# Designing a minibinder against an Actinomycetes zinc finger protein

This site asks a binder to cover exposed leucines and valines while accommodating the glutamates, arginines and serines scattered among them. The surface, part of a zinc finger protein from Actinomycetes, is mostly helical and places opposite charges close together, so a side chain attracted to one neighbour may be repelled by the next.

Target sequence: MDEILGQVLRNAVWERLDLLTELANEADAPSLLSVARSELPRLTEGWRALLAAHEPDEKGNCPECSGRWRQQKSPCSVWRAAYEHLVAGGLAPRPARHLRSAPVTPPVTRSRRGMVMRAH

Starting minibinder, 64 residues: SDIIKKTVRKYAKPFGLSEKEADEIIEEVEERVKKYLNGIDDKVIKIKTQDAALDILLEKAKKQ

Here is the predicted structure of the unmutated complex.
Amino acid sequence: MDEILGQVLRNAVWERLDLLTELANEADAPSLLSVARSELPRLTEGWRALLAAHEPDEKGNCPECSGRWRQQKSPCSVWRAAYEHLVAGGLAPRPARHLRSAPVTPPVTRSRRGMVMRAH
Amino acid sequence: SDIIKKTVRKYAKPFGLSEKEADEIIEEVEERVKKYLNGIDDKVIKIKTQDAALDILLEKAKKQ
Repeated sequence: MDEILGQVLRNAVWERLDLLTELANEADAPSLLSVARSELPRLTEGWRALLAAHEPDEKGNCPECSGRWRQQKSPCSVWRAAYEHLVAGGLAPRPARHLRSAPVTPPVTRSRRGMVMRAH
Repeated sequence: SDIIKKTVRKYAKPFGLSEKEADEIIEEVEERVKKYLNGIDDKVIKIKTQDAALDILLEKAKKQ
């Protein structure tokens, strides 16, 4: 069944990504080296294959993201994600407010639940 | 070994394989993976087991 195959492939890919993330965070150097030779080529070839399918056509559109009713100009969302995570991700700064711990007195009364901790 | 068996059974289950079929796949996977068991992180063993198990399972699905 195509649905069963799709489920198995999706679960396997997500589990592989989780395992690699955990290894990158937790594993000792021998374990990291043992997977790097197999897993780095898999990741790079995977991104290459994905991006090739999203290469701009002669009109500058992404053929995979374009449909019968819509043309998607390149770079498409897949190319933007690739740049974000493969190139810019290691250099992307976090907003400075994570470092902002200035001592301030809380506002006196006013506030309603003006705490910015609102869940959406 | 216990990691290998659990991983193989997890991936075999959606294919509807019998316990006997799963056990045969486990035996093949254990042979392929045993060279990686020397002091390595369990997550590496899971990766190698996933590779071997899916290789066998997807090949069987094509031939059916």

The binder meets the target with helix 1, helix 3 and the loop leading into helix 3. All structures and outcomes here come from computation, and none from experiment. Each variant is made from the best design so far, called the parent, and is compared with it.

1. D41→H changes the binder's loop, where the aspartate rests against target L23 and forms a backbone hydrogen bond with target S31. Predicted affinity for this variant goes down sharply, and the starting design remains the parent. No reliable bound structure emerges, so the histidine's contacts are unknown. Its ring may fit poorly where a short, acidic side chain sat.

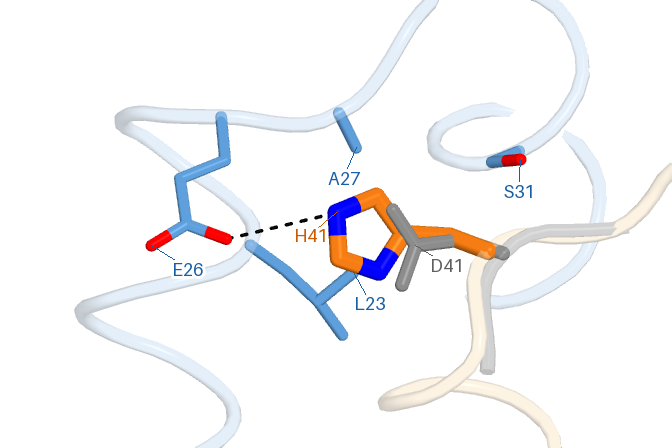
D41→H beside target L23, E26, A27 and S31, with the old side chain in gray, the new one in orange and target residues in blue. Here and below, any dashes link polar atoms that lie close in one sampled model; the text counts only contacts that most of the models share.

2. D41→E/L54→I lengthens the same loop residue and alters a helix 3 leucine that only grazes target V8 and A12. Once these mutations are in the sequence, affinity is expected to be much lower, and both are dropped. The binder cannot be placed with confidence. Keeping the negative charge at position 41 is not enough in this pair, although the isoleucine may share the blame.

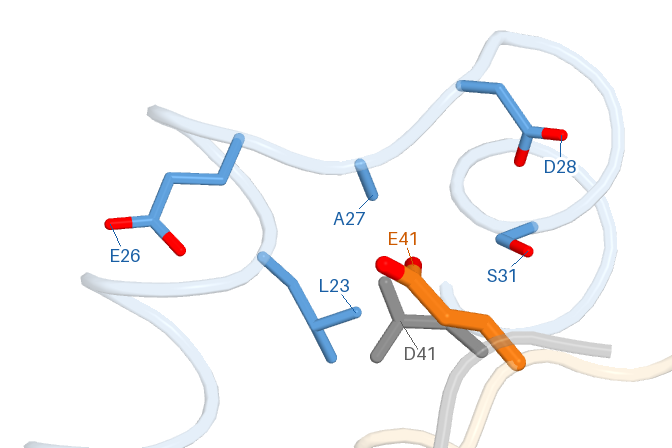
D41→E with target L23, E26, A27, D28 and S31.

3. F15→W enlarges a helix 1 aromatic residue that lies against target V8. Our model suggests that the mutation hinders recognition of the target, so phenylalanine stays. The modelled complex is too uncertain to assign contacts. One possibility is that the indole is too bulky for this spot near the target's N-terminus.

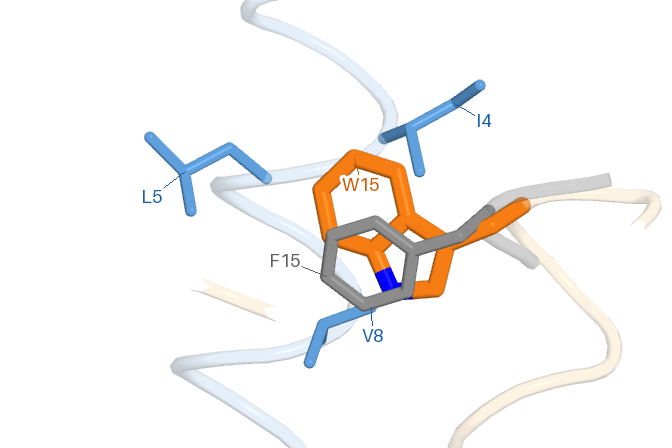
F15→W with target I4, L5 and V8.

4. D41→L puts a hydrocarbon side chain in place of the loop aspartate that touches target L23 and S31. Introduced into the parent, it produces a large predicted loss in binding and is discarded. Leucine might seem a natural partner for target L23, but no dependable binding geometry results. Aspartate often stabilizes turns and the starts of helices, a role that leucine could not take over.

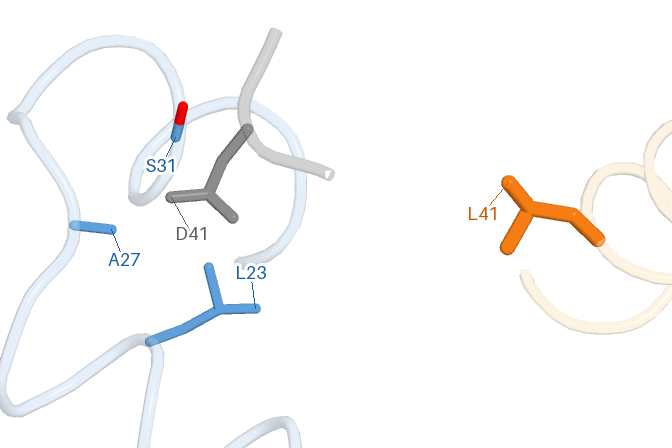
D41→L laid onto the parent's pose, with target L23, A27 and S31.

5. K43→R exchanges a helix 3 lysine that lies along target L19, E22 and L23 and forms a salt bridge with target E26. Upon this mutation, the complex is predicted to form far more readily, and the variant becomes the parent. R43 keeps those contacts, adds a salt bridge to target E22 and packs against target E26. Its broad guanidinium group can span these glutamates, which probably outweighs the loss of binder V44's contact with target V35 and binder I47's backbone hydrogen bond with target R16.

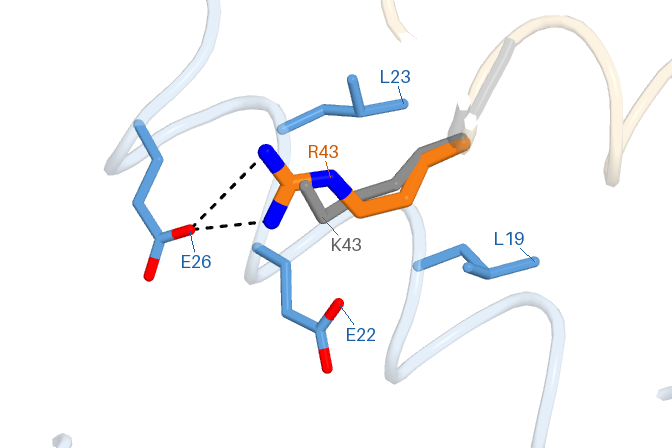
K43→R with target L19, E22, L23 and E26.

6. Y11→F/R43→F removes the hydroxyl from a helix 1 tyrosine that touches target A12 and hydrogen bonds to target E15, and replaces the arginine paired with target E22 and E26. In the model, the combination strongly disfavors binding, and the parent stands. There is no trustworthy structure to inspect. Phenylalanine cannot supply the polar interactions of either residue, which is a likely cause.

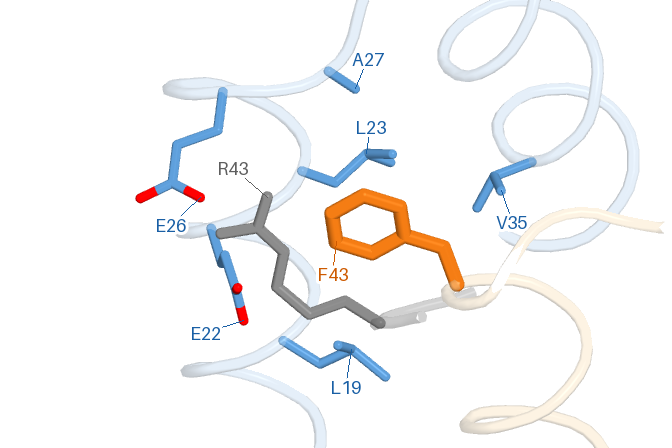
R43→F with target L19, E22, L23, E26, A27 and V35.

7. Y11→F/I40→A combines the same tyrosine change, next to target A12 and E15, with shortening of a loop isoleucine that leans on target S31. Predicted affinity goes down, and neither mutation is kept. F11 still touches target A12 but loses the hydrogen bond, while A40 makes no lasting contact. Among other shifts, binder Q50 picks up target E15 and binder D41 loses its bond to target S31. Either mutation could account for the decline.

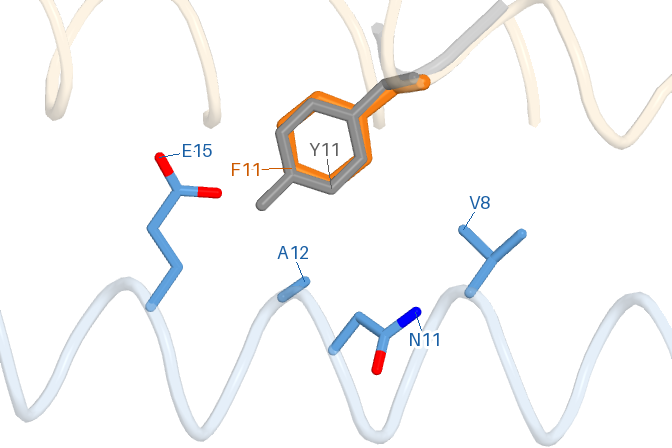
Y11→F with target V8, N11, A12 and E15.

8. R43→W/D51→H replaces two charged residues of helix 3: the arginine facing target E22 and E26, and an aspartate that forms salt bridges with target R16 and R42. With both in the sequence, affinity is expected to be much lower, so the parent is retained. The model settles on no convincing complex, plausibly because charge pairing is removed at separate parts of the site.

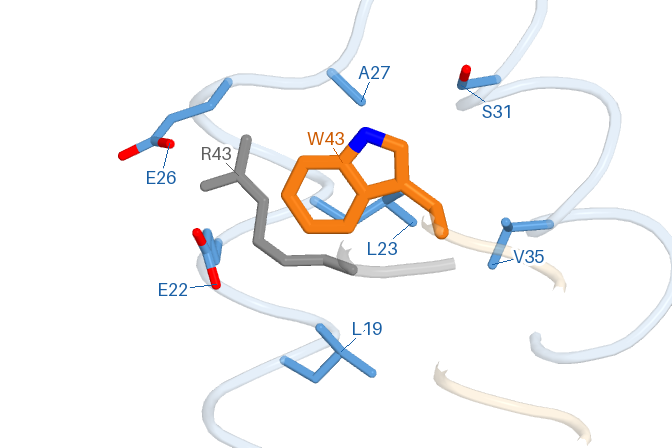
R43→W with nearby target residues, including L19, E22, L23 and E26.

9. D41→Q puts a longer, neutral amide at the loop position beside target L23 and S31. Our model suggests that this severely hinders recognition, and the aspartate stays. The glutamine's contacts cannot be established. Together with the histidine, glutamate and leucine variants, this hints that the loop needs aspartate's particular combination of short reach and charge.

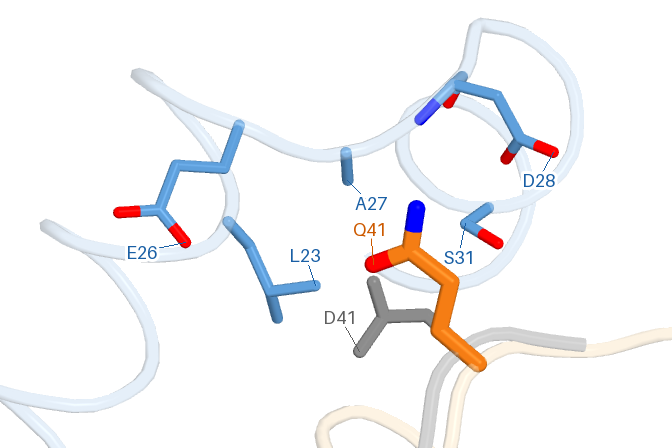
D41→Q laid onto the parent's pose, with target L23, E26, A27, D28 and S31.

10. D51→S neutralizes the helix 3 aspartate, which pairs with target R16 and R42 but also lies near the like charge of target E39. Introduced into the parent, it produces a large loss in computed binding and is not carried forward. S51 holds only a hydrogen bond to target R16, and packing shifts around helix 1 and the loop. The salt bridges appear to be worth more than any relief from repulsion.

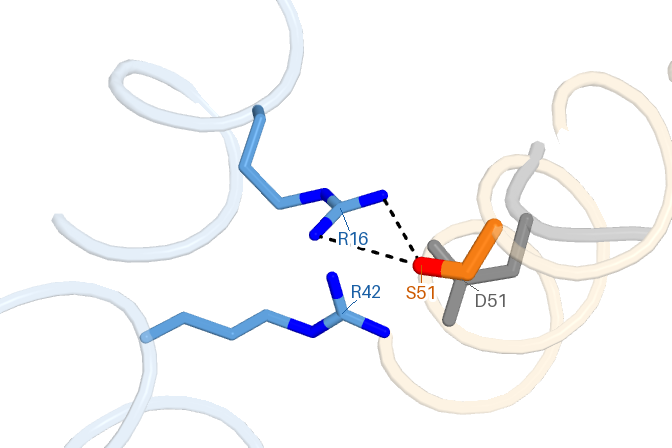
D51→S with target R16 and R42.

11. I40→Y/K48→R changes the loop isoleucine touching target S31 and a helix 3 lysine that hydrogen bonds to target S38. Upon these mutations, the complex is predicted to form more readily, and both pass into the new parent. Y40 lies against target P30 and S34. R48 keeps the bond to target S38, adds hydrogen bonds to the side chain and backbone of target S34, and forms a salt bridge with target E39. Binder V44 also regains target V35. Greater reach may help at both positions, but their contributions cannot be separated.

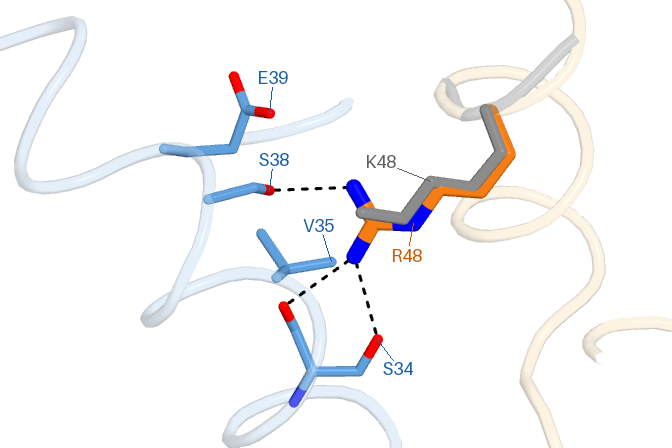
K48→R with target S34, V35, S38 and E39.

12. F15→L/L57→I replaces the helix 1 ring resting on target V8 and a helix 3 leucine that has no persistent target contact. In the model, the pair favors binding, and this variant becomes the parent. L15 touches target L5 as well as V8, while I57 stays out of contact. Binder P14 loses target V8, and binder Q50 loses its bond to the backbone of target A12. Leucine may nest better in this aliphatic patch, though an indirect effect of I57 is also possible.

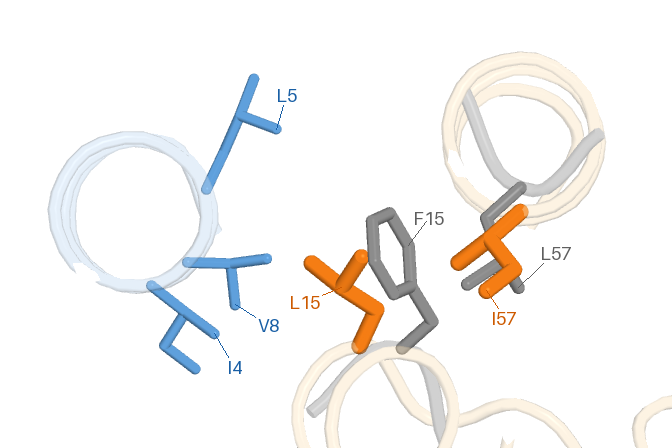
F15→L/L57→I with target I4, L5 and V8.

13. Y11→I/R48→F puts hydrophobic residues in place of the tyrosine bonded to target E15 and the arginine engaging target S34, S38 and E39. Predicted affinity goes down steeply, and the variant is set aside. I11 only brushes target V8, and F48 scarcely reaches target S38. Binder V44 and L58 also lose target V35 and L9, respectively. Polar interactions seem to have been given up for very little packing in return.

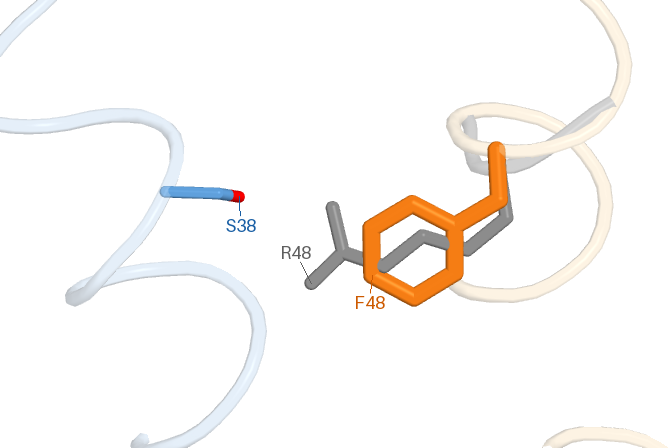
R48→F with target S38, the parent binder laid onto the variant's pose.

14. V44→L/K46→M alters helix 3 at a valine seated among target L23, S31 and V35 and a lysine lying against target L19. Once both are in the sequence, affinity is expected to be far lower, and the parent is unchanged. M46 keeps the contact with target L19, but L44 meets target S38 instead of the valine's partners. Binder Y40 loses target P30 and S34, and binder D41 loses target L23. The larger leucine may displace the neighbouring loop, although the lysine's lost charge could matter too.

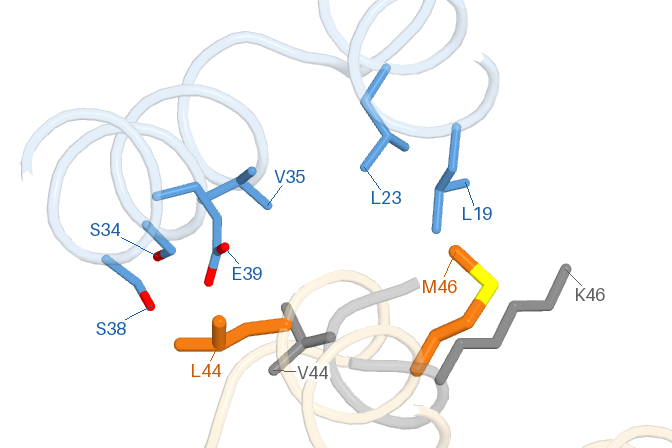
V44→L/K46→M with target L19, L23, S34, V35, S38 and E39, the parent binder laid onto the variant's pose.

15. Y11→F/D51→T changes the tyrosine that bonds to target E15 and the aspartate that pairs with target R16 and R42. Our model suggests that the combination hinders recognition, and it is not adopted. F11 retains only its contact with target A12, and T51 offers a hydrogen bond to target R16 in place of the salt bridges. Binder I47 gains contacts with target R16 and L20, apparently too little to offset the lost polar interactions.

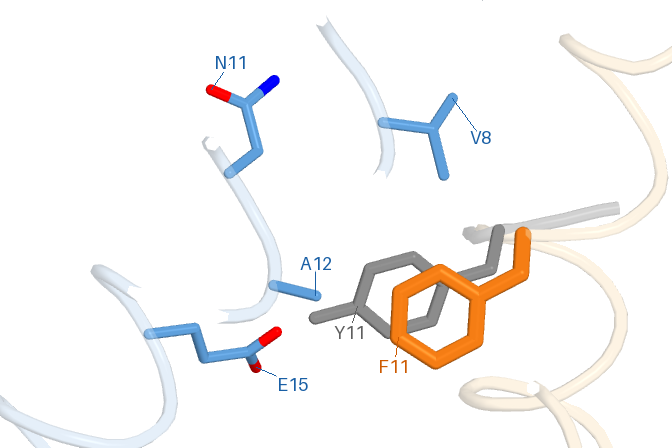
Y11→F beside target V8, N11, A12 and E15.

16. R43→Q/R48→E neutralizes the arginine at target E22 and E26 and reverses the charge of the one at target S34, S38 and E39. Introduced into the parent, the pair produces a large predicted loss in binding, so both arginines stay. Q43 touches target E22 and L23 and hydrogen bonds to target E26, while E48 merely skims target V35. Losing the salt bridges probably hurts, and a carboxylate at position 48 is a poor match for target E39.

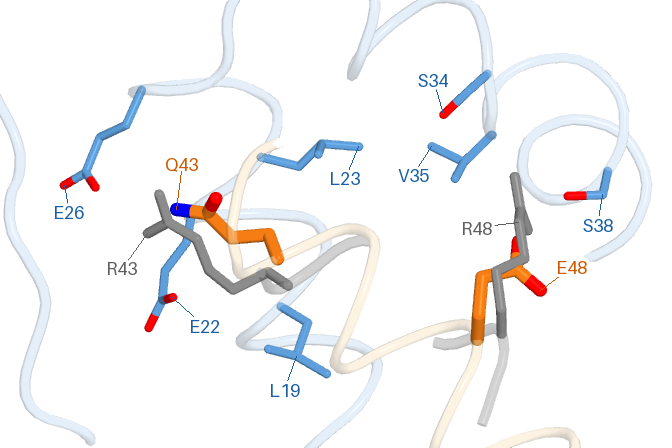
R43→Q/R48→E with target L19, E22, L23, E26, S34, V35 and S38.

17. K10→E/V44→A reverses the charge of a helix 1 lysine paired with target E15 and trims the valine among target L23, S31 and V35. Upon these mutations, the complex is predicted to form less readily, and the parent is kept. E10 now sits near the like charge of target E15, and A44 hardly reaches the valine's partners. Binder K46 forms a salt bridge with target E15, perhaps compensating in part. Repulsion, looser packing or both could explain the result.

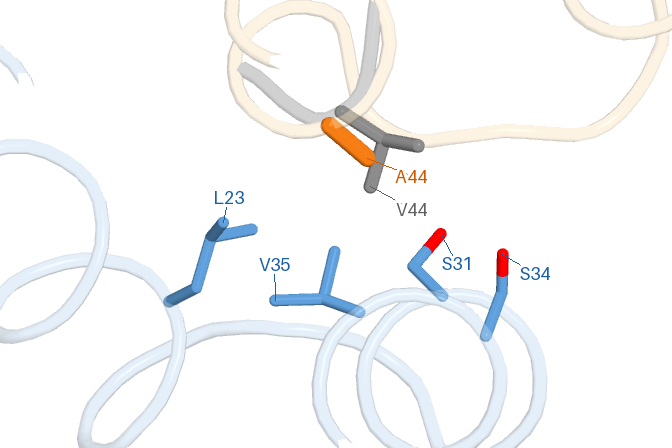
V44→A with target L23, S31, S34 and V35.

18. Q50→Y places an aromatic ring where a helix 3 glutamine hydrogen bonds to target R16. In the model, this mutation disfavors binding, and glutamine is retained. Y50 instead packs against target E15 and hydrogen bonds to it. Elsewhere, binder V44 loses target V35 and binder R48 loses its salt bridge with target E39. The ring seems to gain local contacts at the expense of how the rest of helix 3 sits.

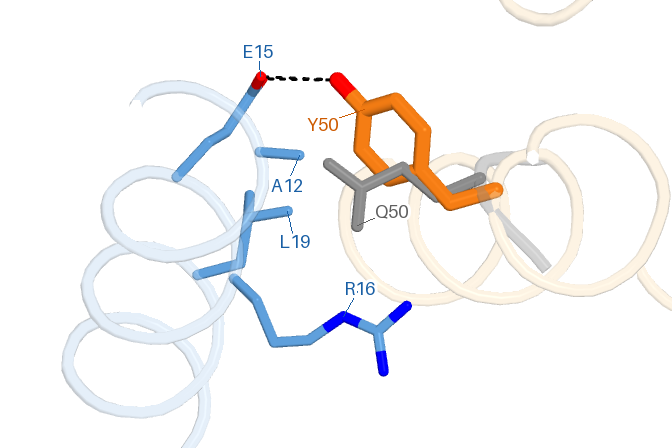
Q50→Y with target A12, E15, R16 and L19.

19. I47→A/L54→F shrinks a helix 3 isoleucine lying on target R16 and L19 and enlarges the leucine that just reaches target A12. Predicted affinity goes down sharply, and neither mutation is carried forward. F54 packs against target V8, L9 and A12, while A47 stays in contact with target R16 but loses L19. Binder V44 and L58 lose target V35 and L9, respectively. A gap at the centre of the interface may outweigh the ring's new contacts, or the ring may itself shift the helix.

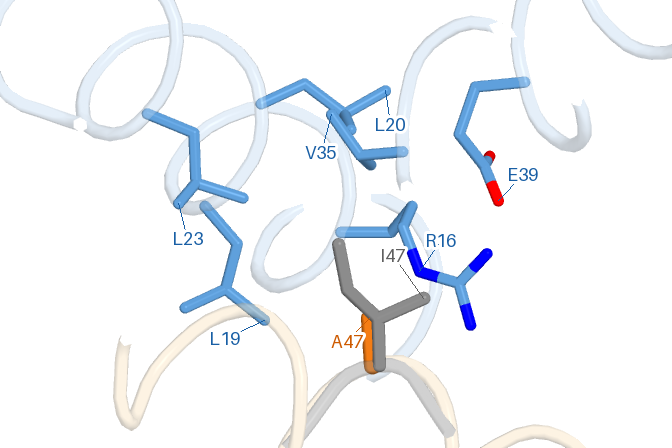
I47→A with target R16, L19, L20, L23, V35 and E39.

The best design overall is variant 12, which carries F15→L/I40→Y/K43→R/K48→R/L57→I. It is predicted to bind far better than the starting design, and its interface is modelled with confidence.

Final sequence: SDIIKKTVRKYAKPLGLSEKEADEIIEEVEERVKKYLNGYDDRVIKIRTQDAALDIILEKAKKQ

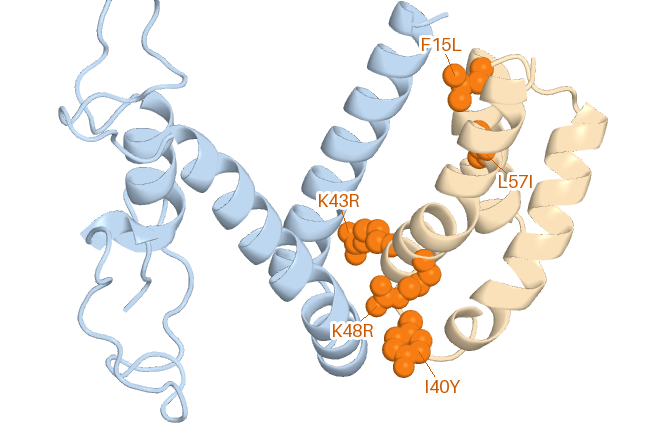
The whole final complex, with the target in pale blue, the binder in pale orange and the side chains that differ from the start as orange spheres.

Against this target, the predictions favor a helix 3 whose charges complement the surface. The clearest preference is arginine at binder position 43, reaching target E22 and E26 while lying along target L19 and L23. Aspartate suits position 51, opposite target R16 and R42. Arginine at position 48 engages target S34, S38 and E39, and tyrosine at position 40 covers target P30 and S34, although their benefit is seen only together. The loop also favors D41, since every replacement tried there fares far worse.

Around these residues, the predictions favor moderately sized aliphatic side chains: binder V44 against target L23 and V35, binder I47 against target R16 and L19, and binder L15 against target L5 and V8. They also favor keeping binder K10 and Y11 as polar partners for target E15. These preferences rest mostly on paired mutations and are less certain. The changes to avoid are bulkier rings at binder positions 15 and 50, loss of charge at 41, 43, 48 or 51 and, more tentatively, resizing V44 or shortening I47.